Designing a minibinder against the UPF0102 protein DDW65_07900

The target is DDW65_07900, a UPF0102 family protein from a Bacillota bacterium. The binding site runs along one of its strands and spreads onto neighboring loops and helices.

Target sequence: MNLSKNIKMNSLSNKKDLGDWGENIAAEFLKKQGYLVIDRKFSCPYGEIDLIAREGPIWCFVEVKTRNSSSFGYGYQGVTRLKQKHIIKVAQYYLNQAALYDAPARFDIVSIDLVSTADYKISLIRNAFYMS

Starting binder, 88 residues: MIRMLTQKEQFEYFKKSDSIIILRKDGNLTAIPVYDKNGQLSFEELIELAKEILKEEYKEEVEEVFVVYNGEIYKLYLDGRLEKVEIE

Structure prediction before any mutation:
């Protein structure tokens, strides 16, 4: 019996609820991993970042991805270069607004894979993409 | 300007927990701890996932793959061998 089919159909019919669910799950997971979650759904003229958190001194700008697959994706496969550029611009805006001019920063992905068993898997991909 | 971490800084943070560490061809590190609802993956499960990453998903951008488990660092080779290593 494959219950994930029914769960995925319901979730896909309400994109806002799936996004909110994923963000909530990711935020709780990050807290368990020792992150301090600072902000959610930060918006500015350049776009939006799902979660902003700290791991020690590092400011982490986190994209949350929910997938219908058991495979793990890296940032380049799961986040387009255009999206990466937008996230980087939003992160720069955030740091400037907060007067954090020399704070170390990182771009992370939390991947939530909805597998065929009613369970899901969470992956944290640290430094999934970066500026050169 | 966003301050990015150096490779050494990245490694110092990533080696502190059980994880798969991917050295990319451009010198950056990516770290992947993986969890299901039952908790963190076992050593055997981490090795199998690391083999999958090395072979299939990141081949053209991956230089090396390491597995950190219980404070030990292992280099994973294409033929599946593990070599315990010391990395600074």
């Amino acid at each position: 019996m494959n219950l994930s089919k029914n769960i995925k159909m319901n979730s896909l019919s309400n994109k806002k609820d799936l996004g909110d669910w994923g963000e909530n799950i990711a935020a709780e997971f990050l807290k368990k991993q020792g992150y301090l979650v600072i902000d959610r759904k930060f918006s500015c003229p350049y776009g939006e970042i799902d979660l902003i958190a700290r791991e020690g001194p590092i400011w982490c700008f986190v994209e949350v991805k929910t997938r219908n697959s058991s495979s793990f994706g890296y940032g380049y496969q799961g986040v387009t270069r255009l999206k990466q550029k937008h996230i980087i611009k939003v992160a720069q805006y955030y740091l400037n607004q907060a007067a954090l001019y020399d704070a170390p920063a990182r771009f992370d992905i939390v991947s939530i894979d909805l597998v065929s068993t009613a369970d899901y898997k969470i992956s944290l991909i640290r430094n999934a993409f970066y500026m050169s | 300007m966003i301050r990015m971490l150096t490779q050494k800084e990245q490694f110092e943070y990533f080696k502190k927990s059980d994880s798969i560490i991917i050295l990319r061809k451009d010198g950056n590190l990516t770290a992947i701890p993986v969890y299901d609802k039952n908790g963190q993956l076992s050593f055997e499960e981490l090795i199998e996932l690391a083999k999958e990453i090395l072979k299939e998903e990141y081949k053209e951008e991956v230089e090396e793959v390491f597995v950190v488990y219980n404070g030990e660092i292992y280099k994973l080779y294409l033929d599946g061998r593990l070599e315990k290593v010391e990395i600074e």

All structures here are computed, and every verdict on whether binding strengthens, weakens or holds is a calculation rather than a measurement. Each variant is built on the best design so far, the parent, and compared with it.

What does I53→F do in the binder's second helix, where isoleucine rests against target Y74? The mutation is predicted to be tolerated, with no real gain. Phenylalanine keeps Y74 and also reaches target F72, but the parent stays.

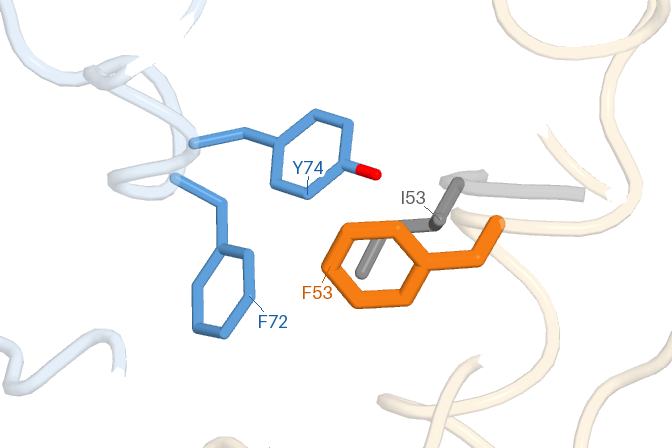
I53→F beside target F72 and Y74, with the old side chain gray, the new one orange and target residues blue. In every panel, a dashed line is a polar contact in that particular model; a bond that most other predictions lack is treated as absent in the text.

How does A31→T fare in the binder's second strand, where alanine touches target R126 and hydrogen bonds to it, backbone to backbone? Predicted affinity decreases. The backbone bond survives but the packing goes, suggesting that a branched side chain fits poorly here.

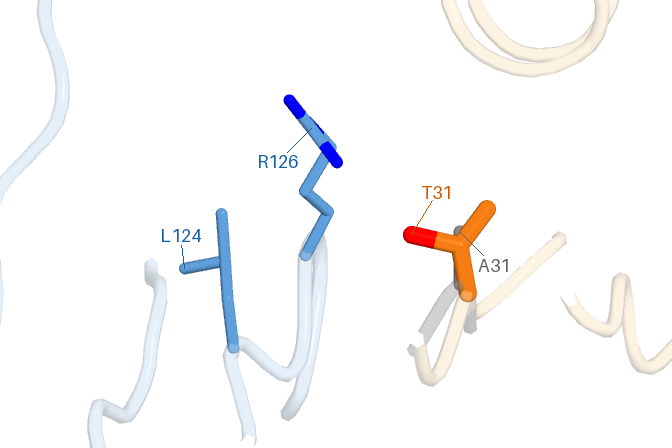
A31→T with target L124 and R126.

What about T30→Y next door, replacing a threonine that hydrogen bonds to the backbone of target N127? This is predicted to be severely damaging. No reliable bound structure emerges, perhaps because the ring is too bulky for this spot.

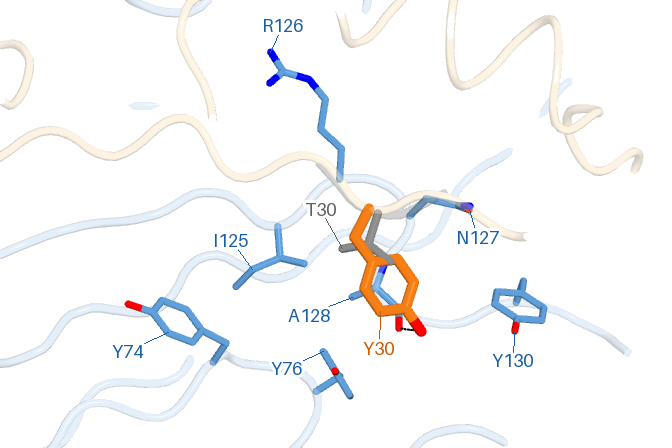
T30→Y among target Y74, Y76, N127 and Y130.

What comes of M1→K + L29→D? The binder's first residue grazes target Q92 and Y101, while its strand residue L29 bonds to target N127 through the backbone. Predicted affinity drops sharply, and the binder cannot be placed reliably. Losing a hydrophobic side chain might unsettle the strand, but either mutation could be responsible.

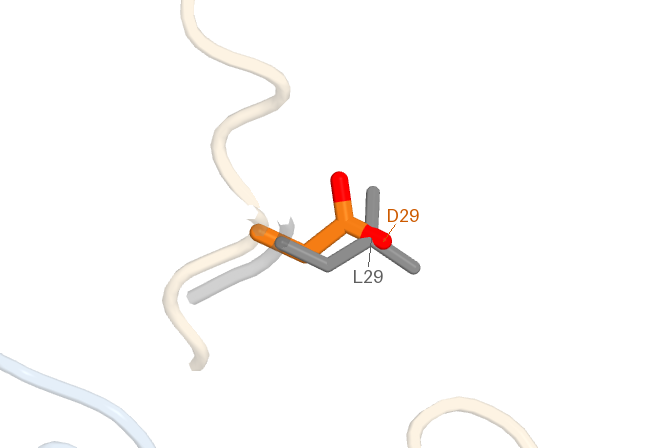
L29→D, with no target residue near enough to show.

How does the binder take Q10→F + I22→Y? Its Q10, in the first helix, hydrogen bonds to target N127, and its I22, in the first strand, brushes target Y74. The pair is predicted to be very damaging, leaving no convincing complex. Phenylalanine cannot make glutamine's bond and both replacements add bulk, though their effects cannot be separated.

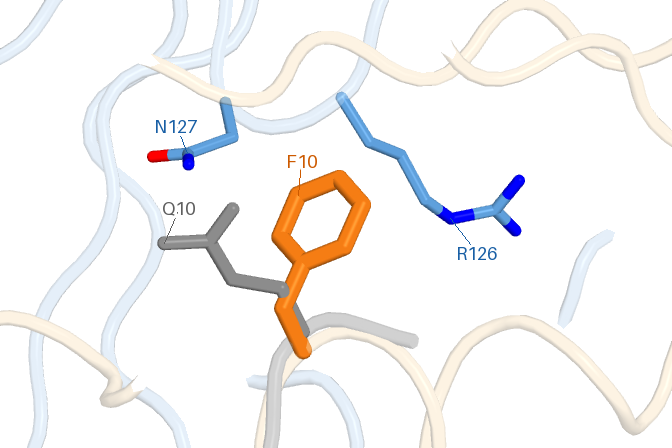
Q10→F near target R126 and N127.

What happens with R24→Q, at a first-strand arginine lying against target Y76 and Y130? Predicted affinity falls steeply, and the binding mode becomes uncertain. Glutamine is shorter and neutral, so it may miss the favorable pairing of a positive charge with aromatic rings.

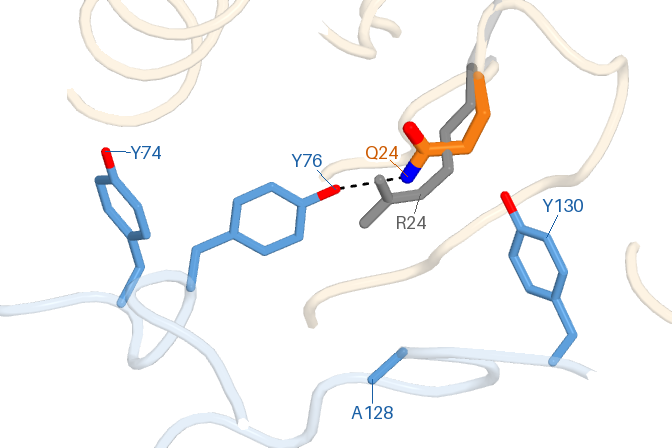
R24→Q with target Y74, Y76, A128 and Y130.

And D26→Y + Y35→V? Binder loop residue D26 touches and hydrogen bonds to target Y130. Binder strand residue Y35 lies against target F29 and Q33, bonding to Q33 and the backbone of I122. Together the mutations decrease predicted affinity. The new tyrosine only skims Y130, valine keeps just F29, and binder M4 and R24 lose target M131 and Y130, respectively. Losses at both sites probably contribute.

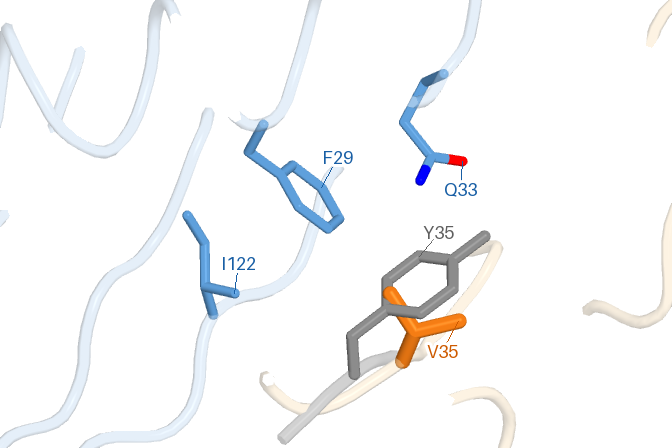
Y35→V beside target F29, Q33 and I122.

Where does R3→Y + A31→V lead? Binder loop residue R3 rests on target D102 and P104 and pairs with the backbone of A105, while binder A31 sits against target R126. The combination is predicted to be highly damaging and yields no dependable complex. Valine is branched like the earlier threonine, and tyrosine removes a positive charge beside D102, so both are suspects.

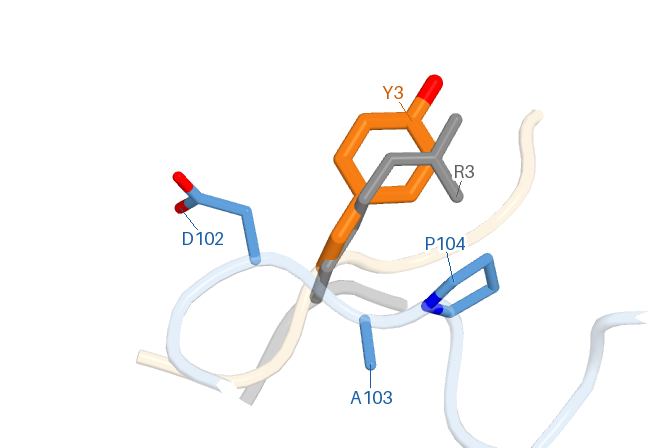
R3→Y near target D102, A103 and P104.

What does D26→L do, given the aspartate's hydrogen bond to target Y130? Predicted affinity goes down. Leucine makes no lasting target contact and binder R24 also loses Y130, although the backbone of binder L5 gains a bond to it. The aspartate's bond likely helps organize this corner.

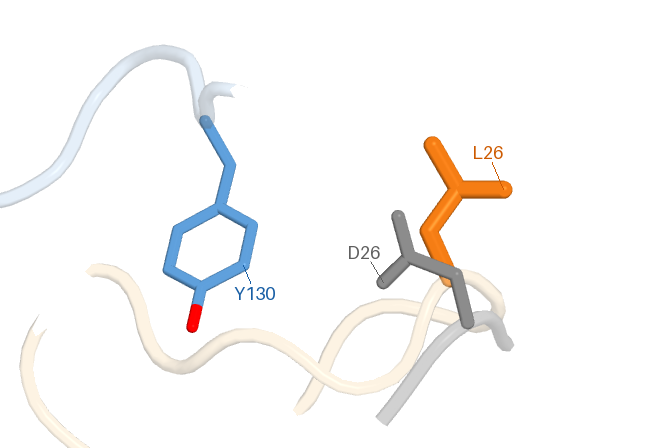
D26→L beside target Y130.

How about R24→Y, putting a ring where arginine meets target Y76 and Y130? A large loss of affinity is predicted, with no settled binding mode. An aromatic ring apparently cannot stand in for the flexible, charged side chain.

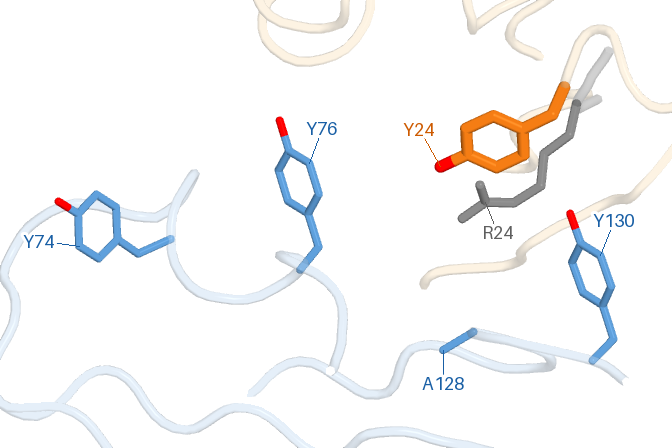
R24→Y with target Y74, Y76, A128 and Y130.

What follows from M4→L, in the binder's opening loop, where methionine nestles against target F107, Y130 and M131? The swap is predicted to be damaging. Leucine only grazes target A105 and M131, probably lacking methionine's reach and flexibility.

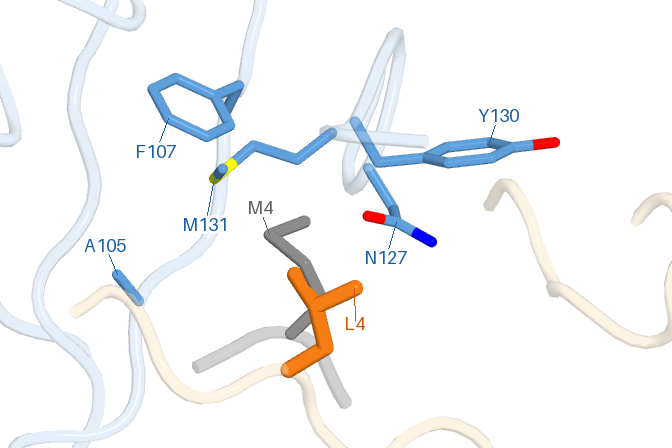
M4→L among target A105, F107, Y130 and M131.

What is the effect of R24→M on the arginine that lies against target Y76 and Y130? Predicted affinity decreases drastically, and no trustworthy complex forms in the model. Methionine is long and flexible but neutral, which points toward charge as the missing ingredient.

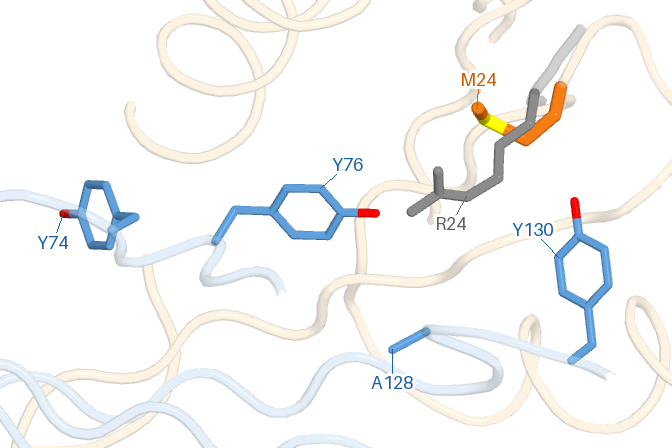
R24→M with target Y74, Y76, A128 and Y130.

How does T30→H compare with threonine and its bond to the backbone of target N127? Predicted affinity declines. Histidine keeps that bond, adds one to target Y74 and touches Y76 and A128, while binder R24 loses target Y130. The ring may crowd its neighbors, but the contacts alone do not explain the decline.

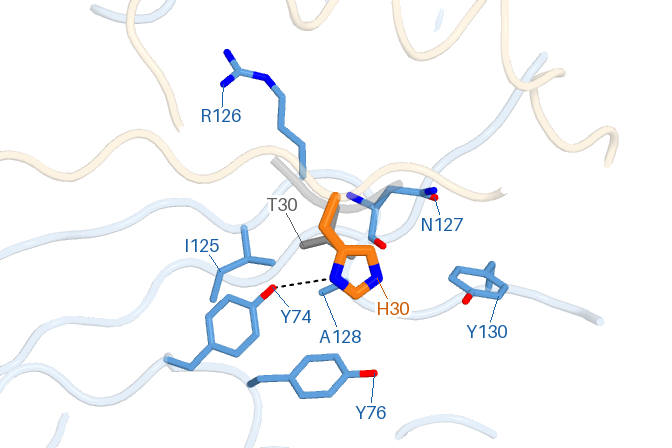
T30→H among target Y74, Y76, N127 and A128.

What does a hydroxyl do in F14→Y, where the binder's first helix meets target R106, R126 and N127? It is predicted to be damaging. Tyrosine keeps both arginines but loses N127, which gains a bond to binder N28. The hydroxyl may shift the ring from its preferred seat.

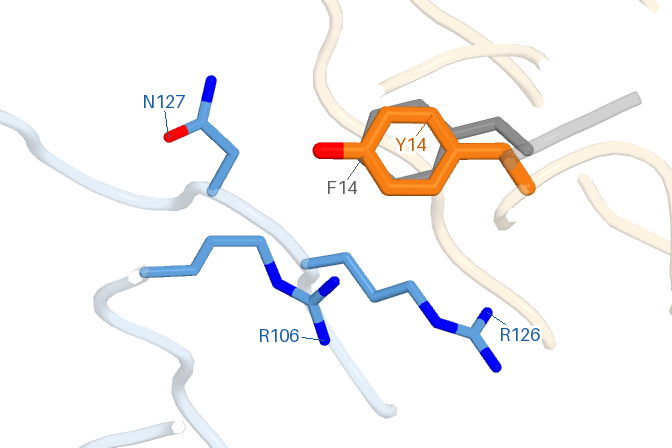
F14→Y with target R106, R126 and N127.

What about R24→L + Y58→S? Binder R24 contacts target Y76 and Y130, whereas Y58, in the binder's second helix, has no consistent target partner. Predicted affinity plunges, and the binder's position is unresolved. This fits the other neutral replacements of R24, although the serine may share the blame.

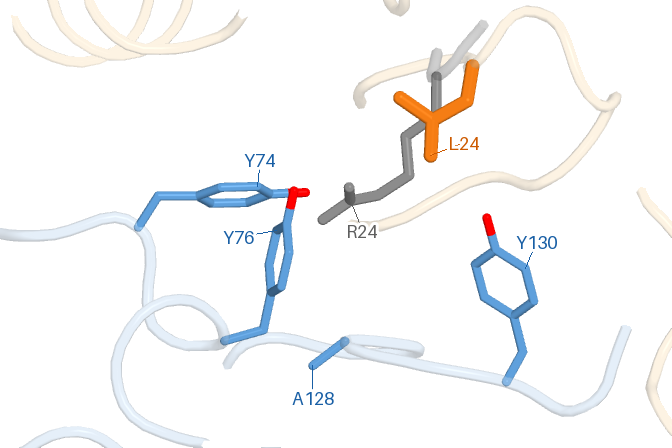
R24→L with target Y74, Y76, A128 and Y130.

How does R24→K + A31→S turn out, altering the binder's contacts with target Y76 and Y130 and with target R126? Predicted affinity increases, and this variant becomes the parent. Lysine only brushes target Y76, A128 and Y130, but keeps the positive charge. Serine retains alanine's contacts and adds a hydrogen bond to R126. Elsewhere, binder E52 gains target F72, while binder Q10 and Y35 lose bonds to target N127 and I122. A retained charge and a small, unbranched bonding group plausibly suit the site, but neither mutation can be credited alone.

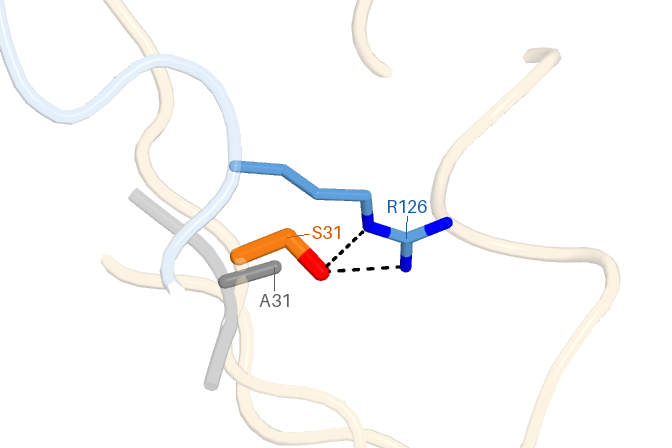
A31→S beside target R126.

What does F14→Y + K37→E do to this parent? Binder F14 lies against target R106, R126 and N127, and binder loop residue K37 now only grazes target D119. The pair is predicted to be strongly damaging. Tyrosine holds only R126, and glutamate brushes target Y120. F14→Y already lowered predicted affinity in the earlier parent, and a negative charge near D119 may compound that.

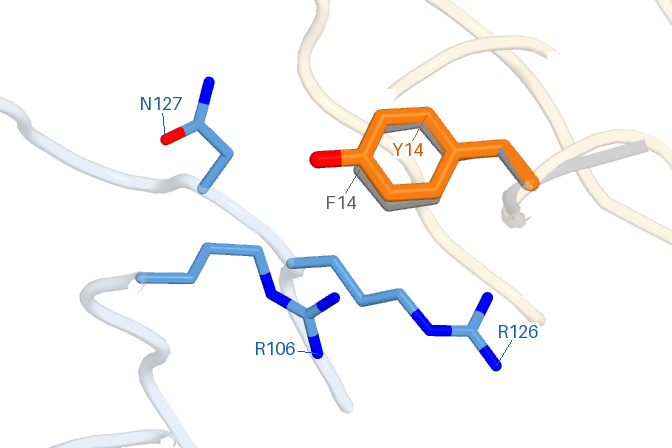
F14→Y with target R106, R126 and N127.

And P33→D, at a second-strand proline that leans on target L124 and R126? Predicted affinity increases greatly, making this the new parent. Aspartate pairs with the backbone of L124, binder V34 gains target S123, and binder Y35 recovers its backbone bond to target I122. Binder S17 and S31 lose bonds to R126, though S31 keeps its backbone pairing. Proline lacks a backbone NH, so replacing it probably lets the strands pair more regularly. No salt bridge appears, so the role of the charge is unclear.

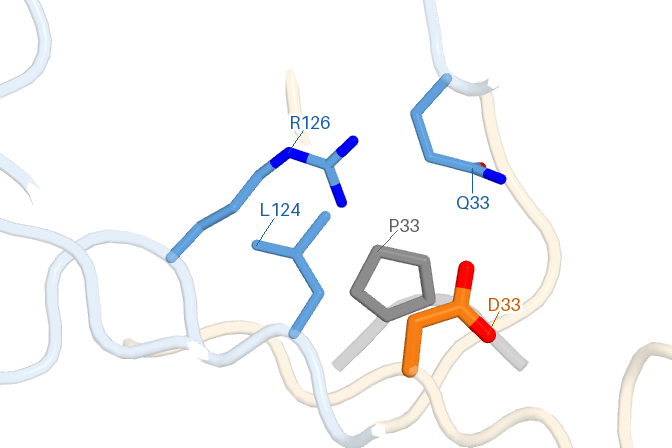
P33→D near target Q33, L124 and R126.

What results from E57→L, in the binder's second helix, where glutamate hydrogen bonds to target Q77? Predicted affinity is essentially unchanged, and the parent stays. Leucine settles against target Y76 and binder E56 gains a bond to target Y74, perhaps offsetting the lost bond.

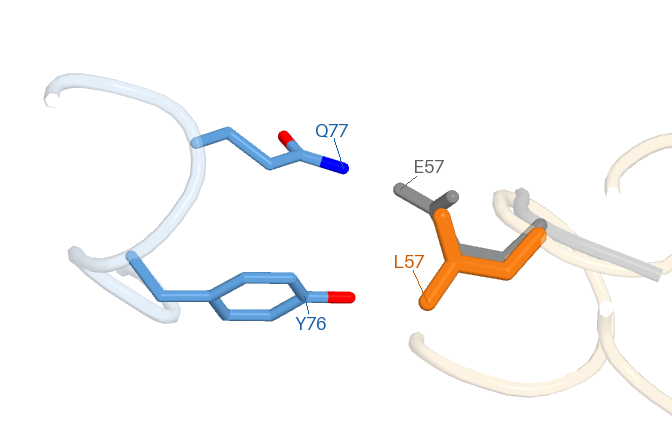
E57→L beside target Y76 and Q77.

The best design carries R24→K + A31→S + P33→D. It is predicted to bind far better than the start, with a confidently modelled interface.

Final binder: MIRMLTQKEQFEYFKKSDSIIILKKDGNLTSIDVYDKNGQLSFEELIELAKEILKEEYKEEVEEVFVVYNGEIYKLYLDGRLEKVEIE

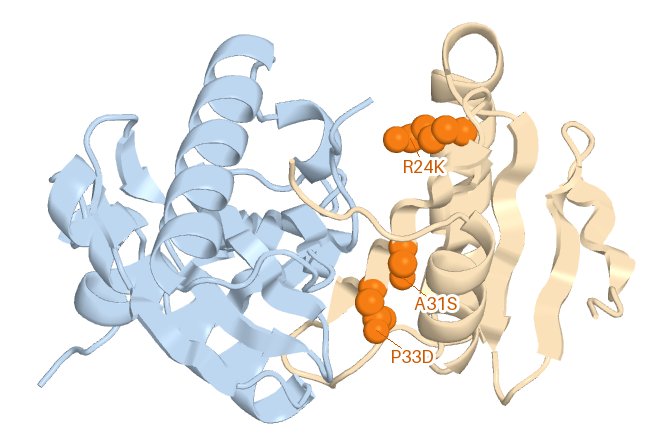
The final complex, with the target pale blue, the binder pale orange and side chains that differ from the start as orange spheres.

The predictions favor a binder whose strand, residues 29 to 35, pairs along target I122 to N127. Within that strand they prefer threonine over rings at 30, a small unbranched residue at 31 and aspartate over proline at 33. Binder Y35 reaches target F29 and Q33, though it was only replaced alongside another mutation.

Around target Y130, the models favor flexible methionine at binder position 4, hydrogen-bonding aspartate at 26 and a positive charge at 24, where every neutral replacement accompanies a large predicted loss. Binder position 14 is best left as phenylalanine against target R126 and N127, and an acid at 37 is suspect. Binder positions 53 and 57 tolerate the hydrophobic swaps tried, but their new contacts bring no clear predicted gain.